Mutations at the interface between a nanobody and a cell wall hydrolase

The target was Cell Wall Hydrolase from Rhodospirillales: MSTPILATAADLDIMARTLWAEARGEGIPGMMAVAHVICERRRRRRWYGKSVPGFDDHTIAAVCRKEWQFSCWNAGDPNLPKLLAVDLSDRHFRRAMLVACAVVNGEAGYGDITQGSDHYYAMNTPIPKWARGRQHVVAIGRHLFFNDIP

The starting nanobody, numbered sequentially along its chain, was: QVQLQESGGGLVQAGSSLRLACAATGSIASMNFLGWYRQAPGKQRGMVAIIDSDDDTLYADSVKGRFTISRDNAKNTVYLQMNSLKPEDTATYYCHALRFTERGGTFSFTTYWGQGTQVTVSS

Predicted complex (target, then binder):
């Protein structure tokens, strides 16, 4: 990926919190993979970042906060209070900020390792309806990545 | 403007050691992340080692126990000590720096790359 993505400081903050909550145990490659799914969804535009209350359409923040798309933002999710409280004193949050900044800026070494995926799920969760009968394109950490999901 | 310049690369035999240095024209003490990345021909650039402002380090699995990242803020220099080198370590090695600032709950950032130094490990 060589084209920079326009992002505000709020986009980077919300993205980093999403990476932290979704992938802090997966290391840099896991966080990179989730970041690229977010960026791919933003790039494709579709419904992924549309009509999200409080956010302009098709922003990184809107993609991350789209209802039911990243479970860490769901009311009642055990990670929600944690992701709201985390700050730069947490080493995994610092790594999440590094990944968010580097991916959004198109930095070399932070390229798309998901083969253009726009969906993923954690191996230890029930198979989502959208994934049934489909092949993942790559596994990274404990996540299975999928391209071209309608 | 901060500029980064790598040095210390070269051709060595497998099992040898090398020490890479990355000199900065500005203060590295203000950088939130400093790191070494490498790219072999036909491969994507990948993280080798990073060190943050609290000296917390992270290494690629392929180099753990063999490579050590360190920094000297007084000399504005980041180092990569590479021990027990293997032919698979052959690559161009790049220095990277990132600074970000939090203000009122929002962030901004700047990144810098060096030009790279070649490391070639023969069997």
């Amino acid at each position: 990926m060589s084209t920079p993505i326009l992002a505000t400081a709020a986009d980077l903050d919300i993205m980093a919190r999403t990476l932290w909550a979704e992938a802090r145990g997966e290391g840099i490659p896991g966080m990179m993979a989730v970041a690229h799914v977010i960026c791919e969804r933003r790039r494709r535009r579709r419904w992924y970042g549309k009509s999200v209350p409080g956010f302009d359409d098709h922003t990184i923040a809107a993609v991350c906060r789209k209802e039911w798309q990243f479970s860490c933002w769901n009311a009642g999710d055990p990670n929600l209070p944690k992701l709201l409280a985390v700050d730069l004193s947490d080493r995994h949050f610092r790594r999440a900020m590094l990944v968010a900044c580097a991916v959004v800026n198109g930095e070399a070494g932070y390229g798309d390792i998901t083969q253009g995926s726009d969906h993923y799920y954690a191996m230890n969760t029930p198979i989502p309806k959208w994934a049934r009968g489909r092949q993942h394109v790559v596994a990274i950490g404990r996540h299975l990545f999928f391209n071209d999901i309608p | 403007q901060v500029q980064l310049q790598e040095s210390g690369g070269g051709l060595v035999q497998a099992g040898s050691s090398l020490r890479l240095a990355c000199a900065a024209t500005g203060s590295i003490a203000s950088m939130n992340f400093l790191g070494w990345y490498r790219q072999a021909p036909g491969k994507q650039r990948g993280m080798v080692a990073i060190i943050d402002s609290d000296d917390d380090t992270l290494y690629a699995d392929s180099v753990k126990g063999r490579f050590t990242i360190s920094r000297d803020n007084a000399k504005n220099t980041v180092y990569l000590q590479m021990n027990s080198l293997k032919p698979e370590d052959t690559a161009t090695y790049y220095c990277h720096a990132l600074r970000f600032t939090e203000r009122g709950g929002t962030f901004s950032f700047t990144t810098y790359w060096g030009q790279g130094t070649q490391v070639t490990v023969s069997s």

All structures and binding outcomes here were computed, with no experimental measurement behind them.

The first mutant combined L58Y in CDR2 with F100M in CDR3. Binder L58 had rested against target I28 and R95, and F100 against target L88 and M97. The predicted affinity trailed far behind that of the starting design, which remained the incumbent. The complex could not be modelled reliably, so no contacts were available to explain the loss.

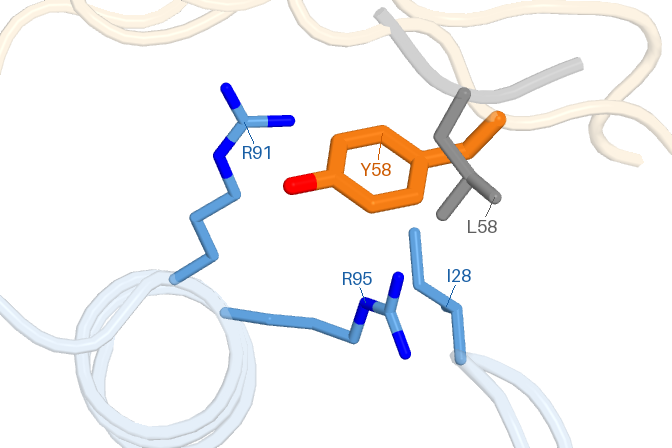
L58Y is shown with target I28, R91 and R95, with the old side chain in gray, the new one in orange and target residues in blue. These views use one predicted model apiece and draw its polar contacts as dashes; a bond that most other predictions lack is treated as absent in the text.

F33T, F100Y and F107L replaced three binder phenylalanines. F33, in CDR1, had touched target R94, R95 and L98, while F100 and F107 shared target L88 and M97, with F107 also reaching D13. On this prediction, the mutations would make binding much weaker. No dependable pose emerged, and the loss could not be assigned to any one position.

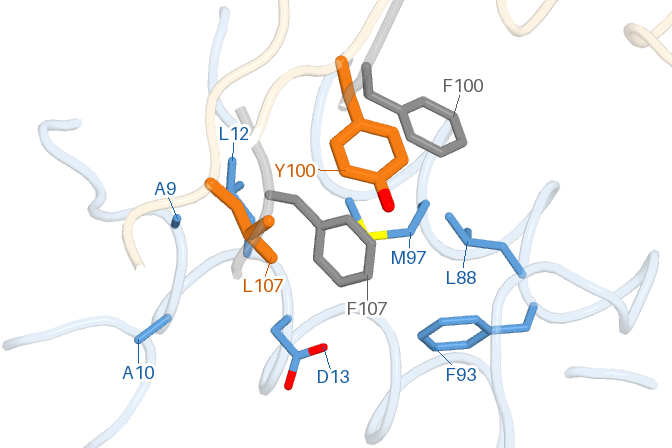
F107L and F100Y are laid onto the earlier design's pose, near target D13, L88 and M97.

S53I altered a binder residue with no lasting target contact, and the accompanying F109A removed a ring that lay against target L12, C101 and N105. Together they made predicted binding about the same, and neither was kept. I53 made no steady contact either, while A109 retained only target C101. The large side chain at 109 therefore seemed dispensable in this background.

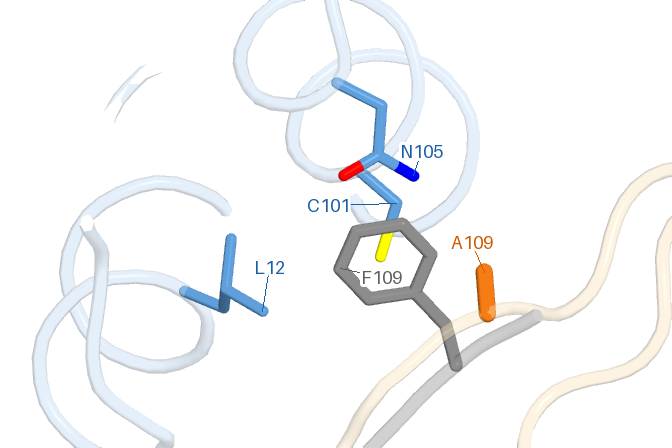
F109A is shown with target L12, C101 and N105.

The next mutant carried T57Y, L58W and T106M. Binder T57 had grazed target R95, L58 had met I28 and R95, and T106 had rested on A9. The predicted affinity exceeded that of the starting design, and this mutant became the incumbent. Y57 formed a backbone hydrogen bond to target R95, W58 added target P29, and M106 only brushed A9. Framework M47 also settled against target I28, M32 and Y110. The broad indole plausibly covered the nonpolar I28 and P29 better than leucine had, although no mutation was tested alone.

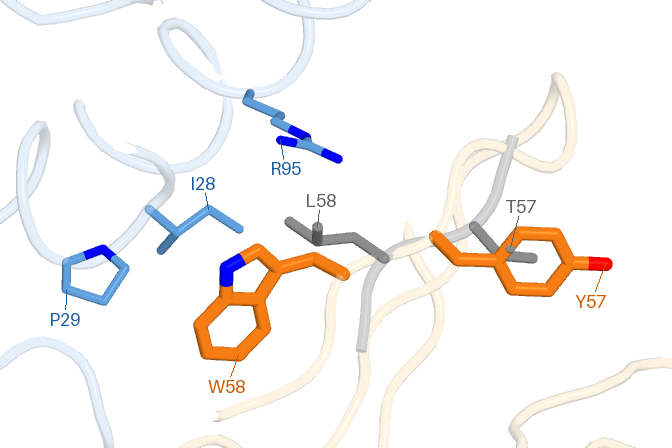
L58W and T57Y are shown with target I28, P29 and R95.

Y57A then truncated the binder tyrosine that had made the backbone hydrogen bond to target R95. On this prediction, it would weaken binding greatly. A57 had no persistent contact, and binder M47 left target I28, M32 and Y110. Since alanine has the same backbone groups as tyrosine, the effect may have been indirect, through the positioning of CDR2.

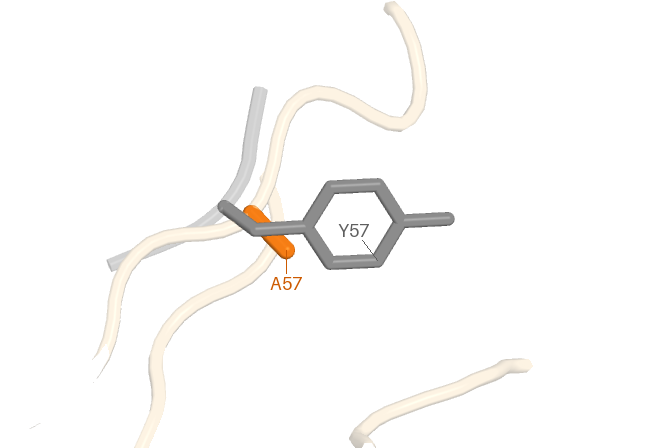
Y57A is shown with no target residue close enough to be drawn.

W58L restored the original leucine where tryptophan had covered target I28, P29 and R95, and F107L replaced a ring then lying on target A9, L12 and M97. The pair made computed binding far weaker than the incumbent's. L58 lost target P29, and L107 only skimmed its former partners. Reduced nonpolar coverage at either site was a likely cause.

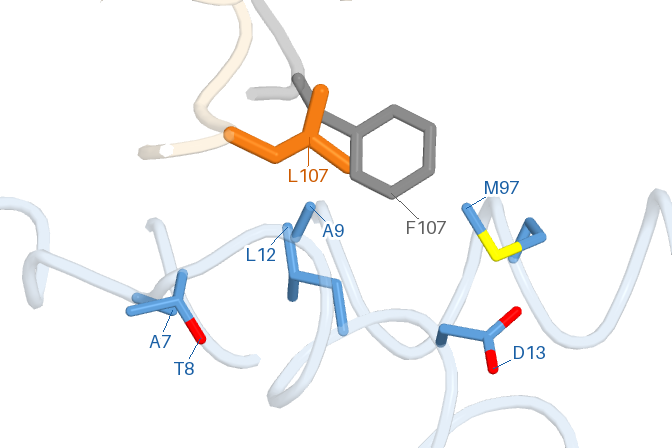
F107L is shown among target residues including A9, L12 and M97.

Y57N and F100L changed the binder residues that had supplied, respectively, the backbone hydrogen bond to target R95 and a contact with target L88. Their predicted affinity surpassed that of the incumbent, and both were carried forward. The pose shifted: L100 touched target L88, M97 and L98, binder N32 reached target L98, and binder F33 gained target I28 and R95. Branched leucine may have fitted this hydrophobic patch better than a flat ring. N57, like A57 before it, made no steady contact, and the same M47 contacts were lost, so those losses alone could not explain the alanine result.

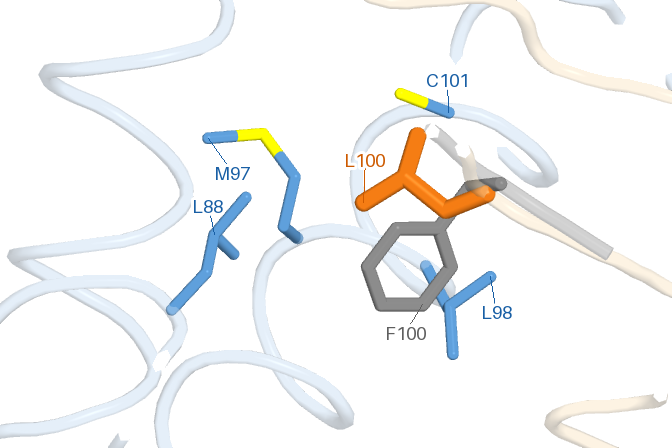
F100L is shown with the old binder laid onto the new pose, beside target L88, M97, L98 and C101.

F33V was paired with F107M. Binder F33 had spanned target I28, R95 and L98, and F107 had lain against target L88 and M97. On this prediction, binding would be essentially unchanged, and the incumbent stood. V33 kept only target L98, whereas M107 preserved both of its predecessor's contacts. Neither position appeared to require an aromatic ring in this combination.

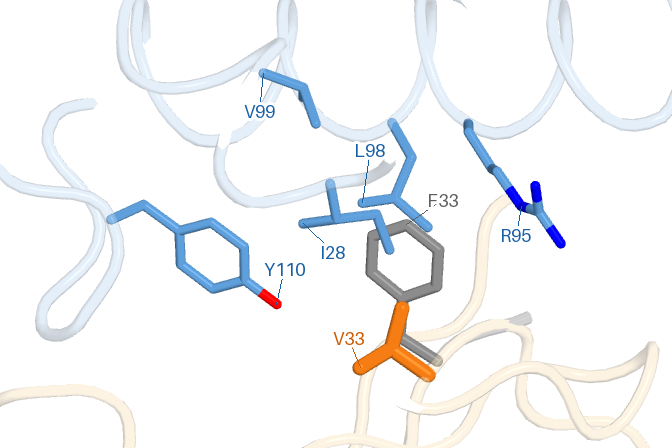
F33V is shown with nearby target residues including I28, R95 and L98.

Another mutant combined F33Y, W58L and T111D. Binder F33 had touched target I28, R95 and L98; W58 had covered target G27, I28, P29 and R95; and T111 had hydrogen-bonded to target E107. These mutations made predicted binding much weaker. No trustworthy pose was obtained, so repulsion between D111 and target E107, or the loss of the indole, remained conjectural explanations.

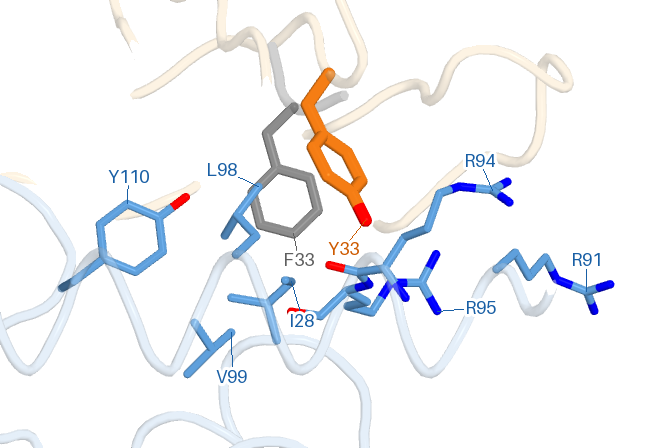
F33Y is shown with target residues including I28, R94, R95 and L98.

D52W, W58F and E102D were introduced together. Binder D52 had formed a salt bridge with target R95, W58 had covered target G27 to P29 and R95, and E102 had grazed target L88. The expected affinity fell far short of the incumbent's. W52 leaned on target R95 and L98, F58 retained only P29, and D102 had no stable partner. Losing a charge pair while shrinking the contact at 58 probably outweighed the new packing.

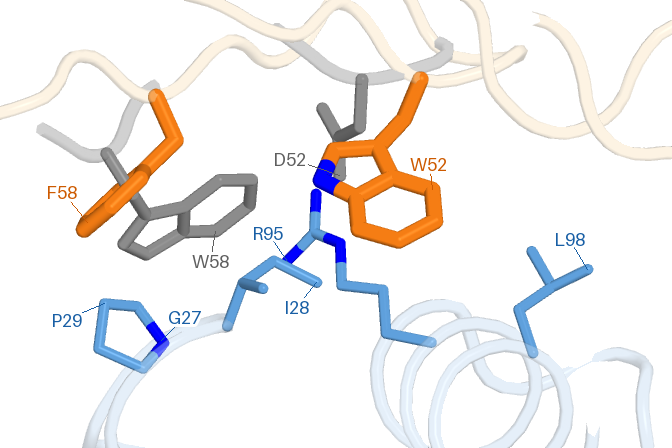
W58F and D52W are shown with target G27, I28, P29, R95 and L98.

N32D, a single mutation in CDR1, placed a negative charge where asparagine had touched target L98. On this prediction, it would make binding stronger, and the mutant became the incumbent. D32 kept that contact and formed a salt bridge with target R94, which binder D54 relinquished. Binder L100 also gained a backbone hydrogen bond to R94, and binder H96 a hydrogen bond to target E107. Aspartate has nearly the shape of asparagine, so the benefit most likely arose from matching the arginine's charge without disturbing the packing.

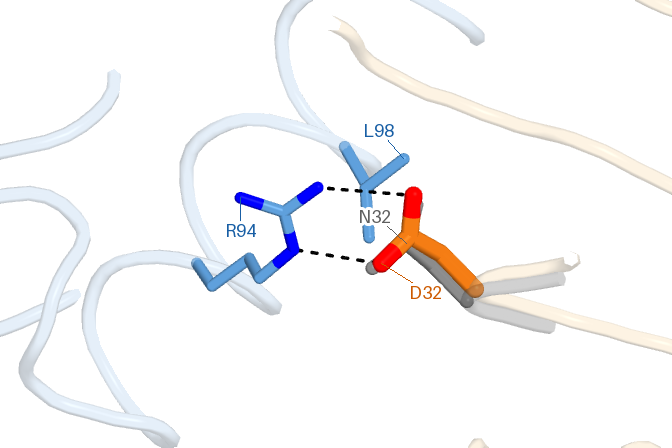
N32D is shown with target R94 and L98.

W58M and L100F followed. Binder W58 had covered target G27 to P29 and R95, while L100 had touched target L88, M97 and L98 and made the backbone bond to R94. The pair made modelled binding far weaker. In a shifted pose, M58 lost target P29, F100 held only M97, and binder D32 lost its salt bridge. The disruption thus appeared to spread beyond the mutated sites.

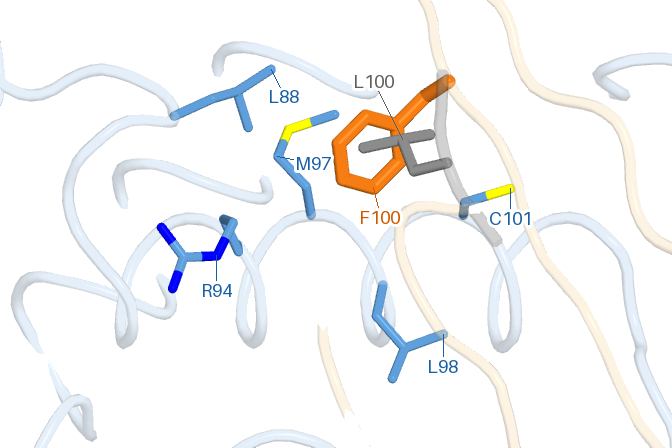
L100F is shown with target L88, R94, M97, L98 and C101.

W58M was also combined with F109W, removing the same indole and enlarging a ring that had lain on target C101, A102 and N105. The predicted affinity lay far below that of the incumbent. M58 touched target I28, P29, M32 and I113 but left G27 and R95, while W109 added target E107. Framework Y37 lost its hydrogen bond to target Y110. The new contacts apparently did not compensate for those surrendered.

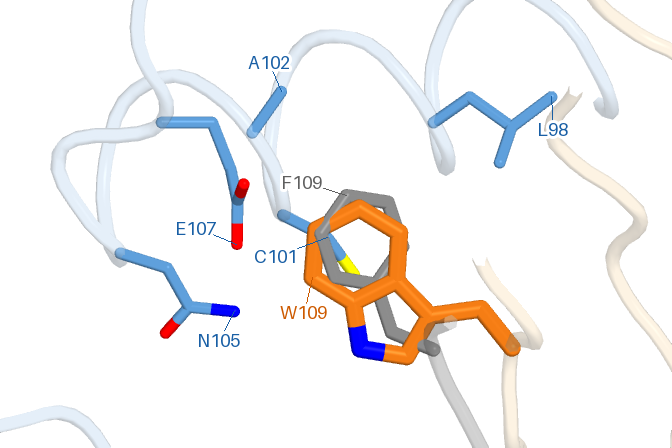
F109W is shown with target L98, C101, A102, N105 and E107.

D32I and F109T replaced the binder aspartate paired with target R94 and the ring on target C101, A102 and N105. On this prediction, they would reduce binding sharply. I32 still touched target L98 but could form no salt bridge, and T109 kept target C101 while hydrogen-bonding to E107. Because alanine had been tolerated at 109 in an earlier background, the lost charge was the likelier cause, though it was not isolated.

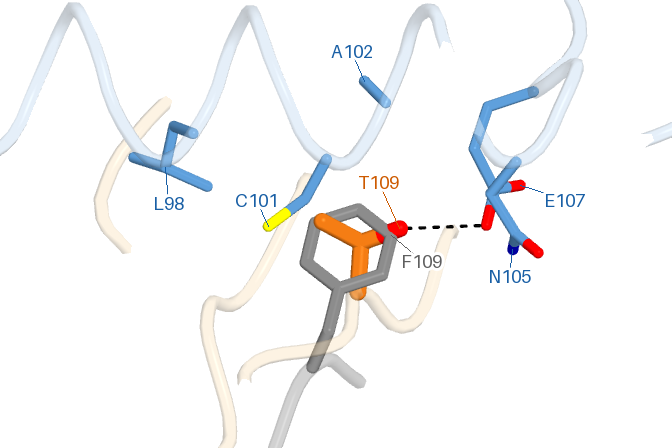
F109T is shown with target L98, C101, A102, N105 and E107.

D32A and F33L altered adjacent CDR1 residues. Both had touched target L98, with D32 also pairing with target R94 and F33 reaching I28 and R95. The mutations made predicted binding much weaker. A32 scarcely reached target L98, and L33 contacted that residue alone. Valine at 33 had been similarly limited without an evident penalty, which again suggested that the missing carboxylate mattered more.

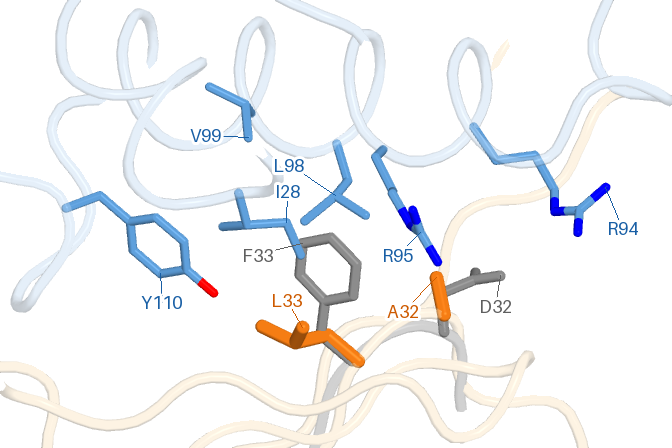
F33L and D32A are shown with target residues including I28, R94, R95 and L98.

D32E, D54Q and E102V changed three acidic binder residues. D32 and D54 had formed salt bridges with target R94 and R95, respectively, and E102 had brushed target L88. The computed affinity trailed the incumbent's by a wide margin. E32 preserved its salt bridge, Q54 lay against target R91 instead of pairing with R95, and V102 rested on L88. Framework R45 lost its contacts with target A108 and G109. Neutralizing position 54 may have been costly, although a poorer fit of the longer glutamate or an effect of the valine could not be excluded.

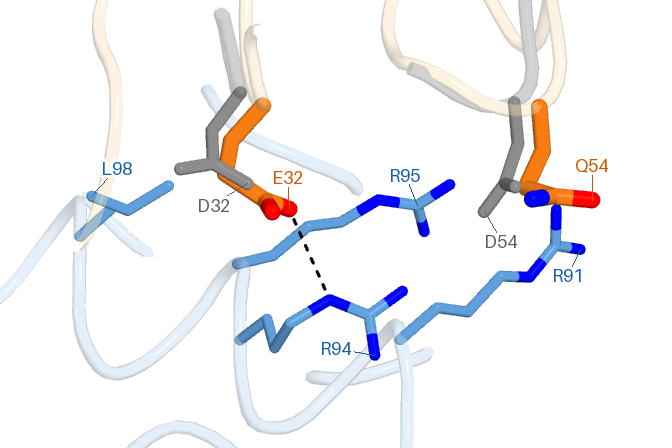
D32E and D54Q are shown with target R91, R94, R95 and L98.

L100F was examined alone, replacing the leucine that touched target L88, M97 and L98 and made a backbone hydrogen bond to R94. On this prediction, it would make binding weaker, and the incumbent was retained. F100 reached the same hydrophobic residues, but the backbone bond disappeared, as did the bond from binder H96 to target E107. This supported the inference that leucine let CDR3 seat more favorably than the bulkier ring did.

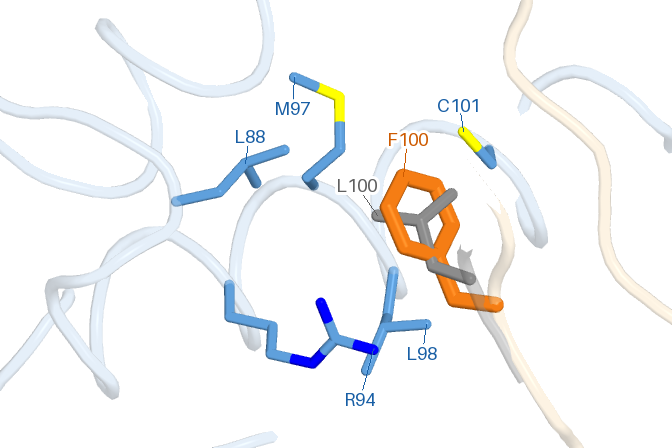
L100F is shown beside target L88, R94, M97, L98 and C101.

The best design overall carried N32D, T57N, L58W, F100L and T106M. It had a confidently modelled interface and was predicted to bind far more strongly than the starting nanobody. Its sequence was: QVQLQESGGGLVQAGSSLRLACAATGSIASMDFLGWYRQAPGKQRGMVAIIDSDDDNWYADSVKGRFTISRDNAKNTVYLQMNSLKPEDTATYYCHALRLTERGGMFSFTTYWGQGTQVTVSS

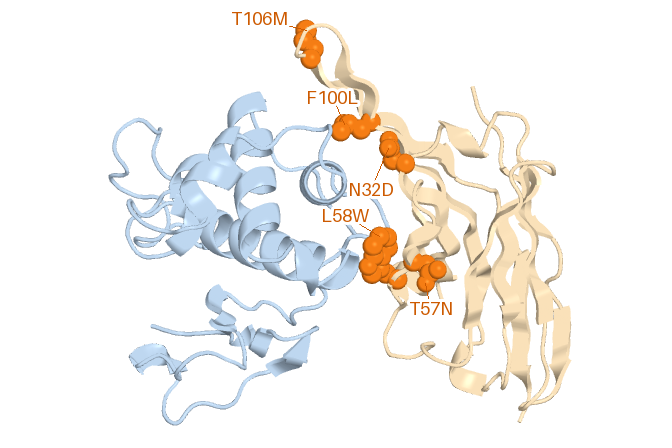
The whole final complex is shown with the target in pale blue, the binder in pale orange and the side chains that differ from the start as orange spheres.

Taken together, the predictions favored acidic side chains facing the target's helical arginines, with binder D32 opposite R94 and binder D52, D54 and D56 around R95. Beside these charges they favored well-fitted nonpolar groups: tryptophan at 58 over target G27 to P29, and leucine at 100 against target L88, M97 and L98. Single mutations supported the choices at 32 and 100, whereas the evidence at 52, 54 and 58 came from combined mutants, and D56 was never varied. Binder Y37, R45, H96, T111 and W113 completed the interface with hydrogen bonds to the target loop from E107 to Y110.

Smaller nonpolar residues were tolerated at binder positions 33, 107 and 109, but only in some combinations. The predictions argued against alanine at 57, phenylalanine in place of L100, any tested replacement of W58, and removal of the carboxylates that met target R94 and R95.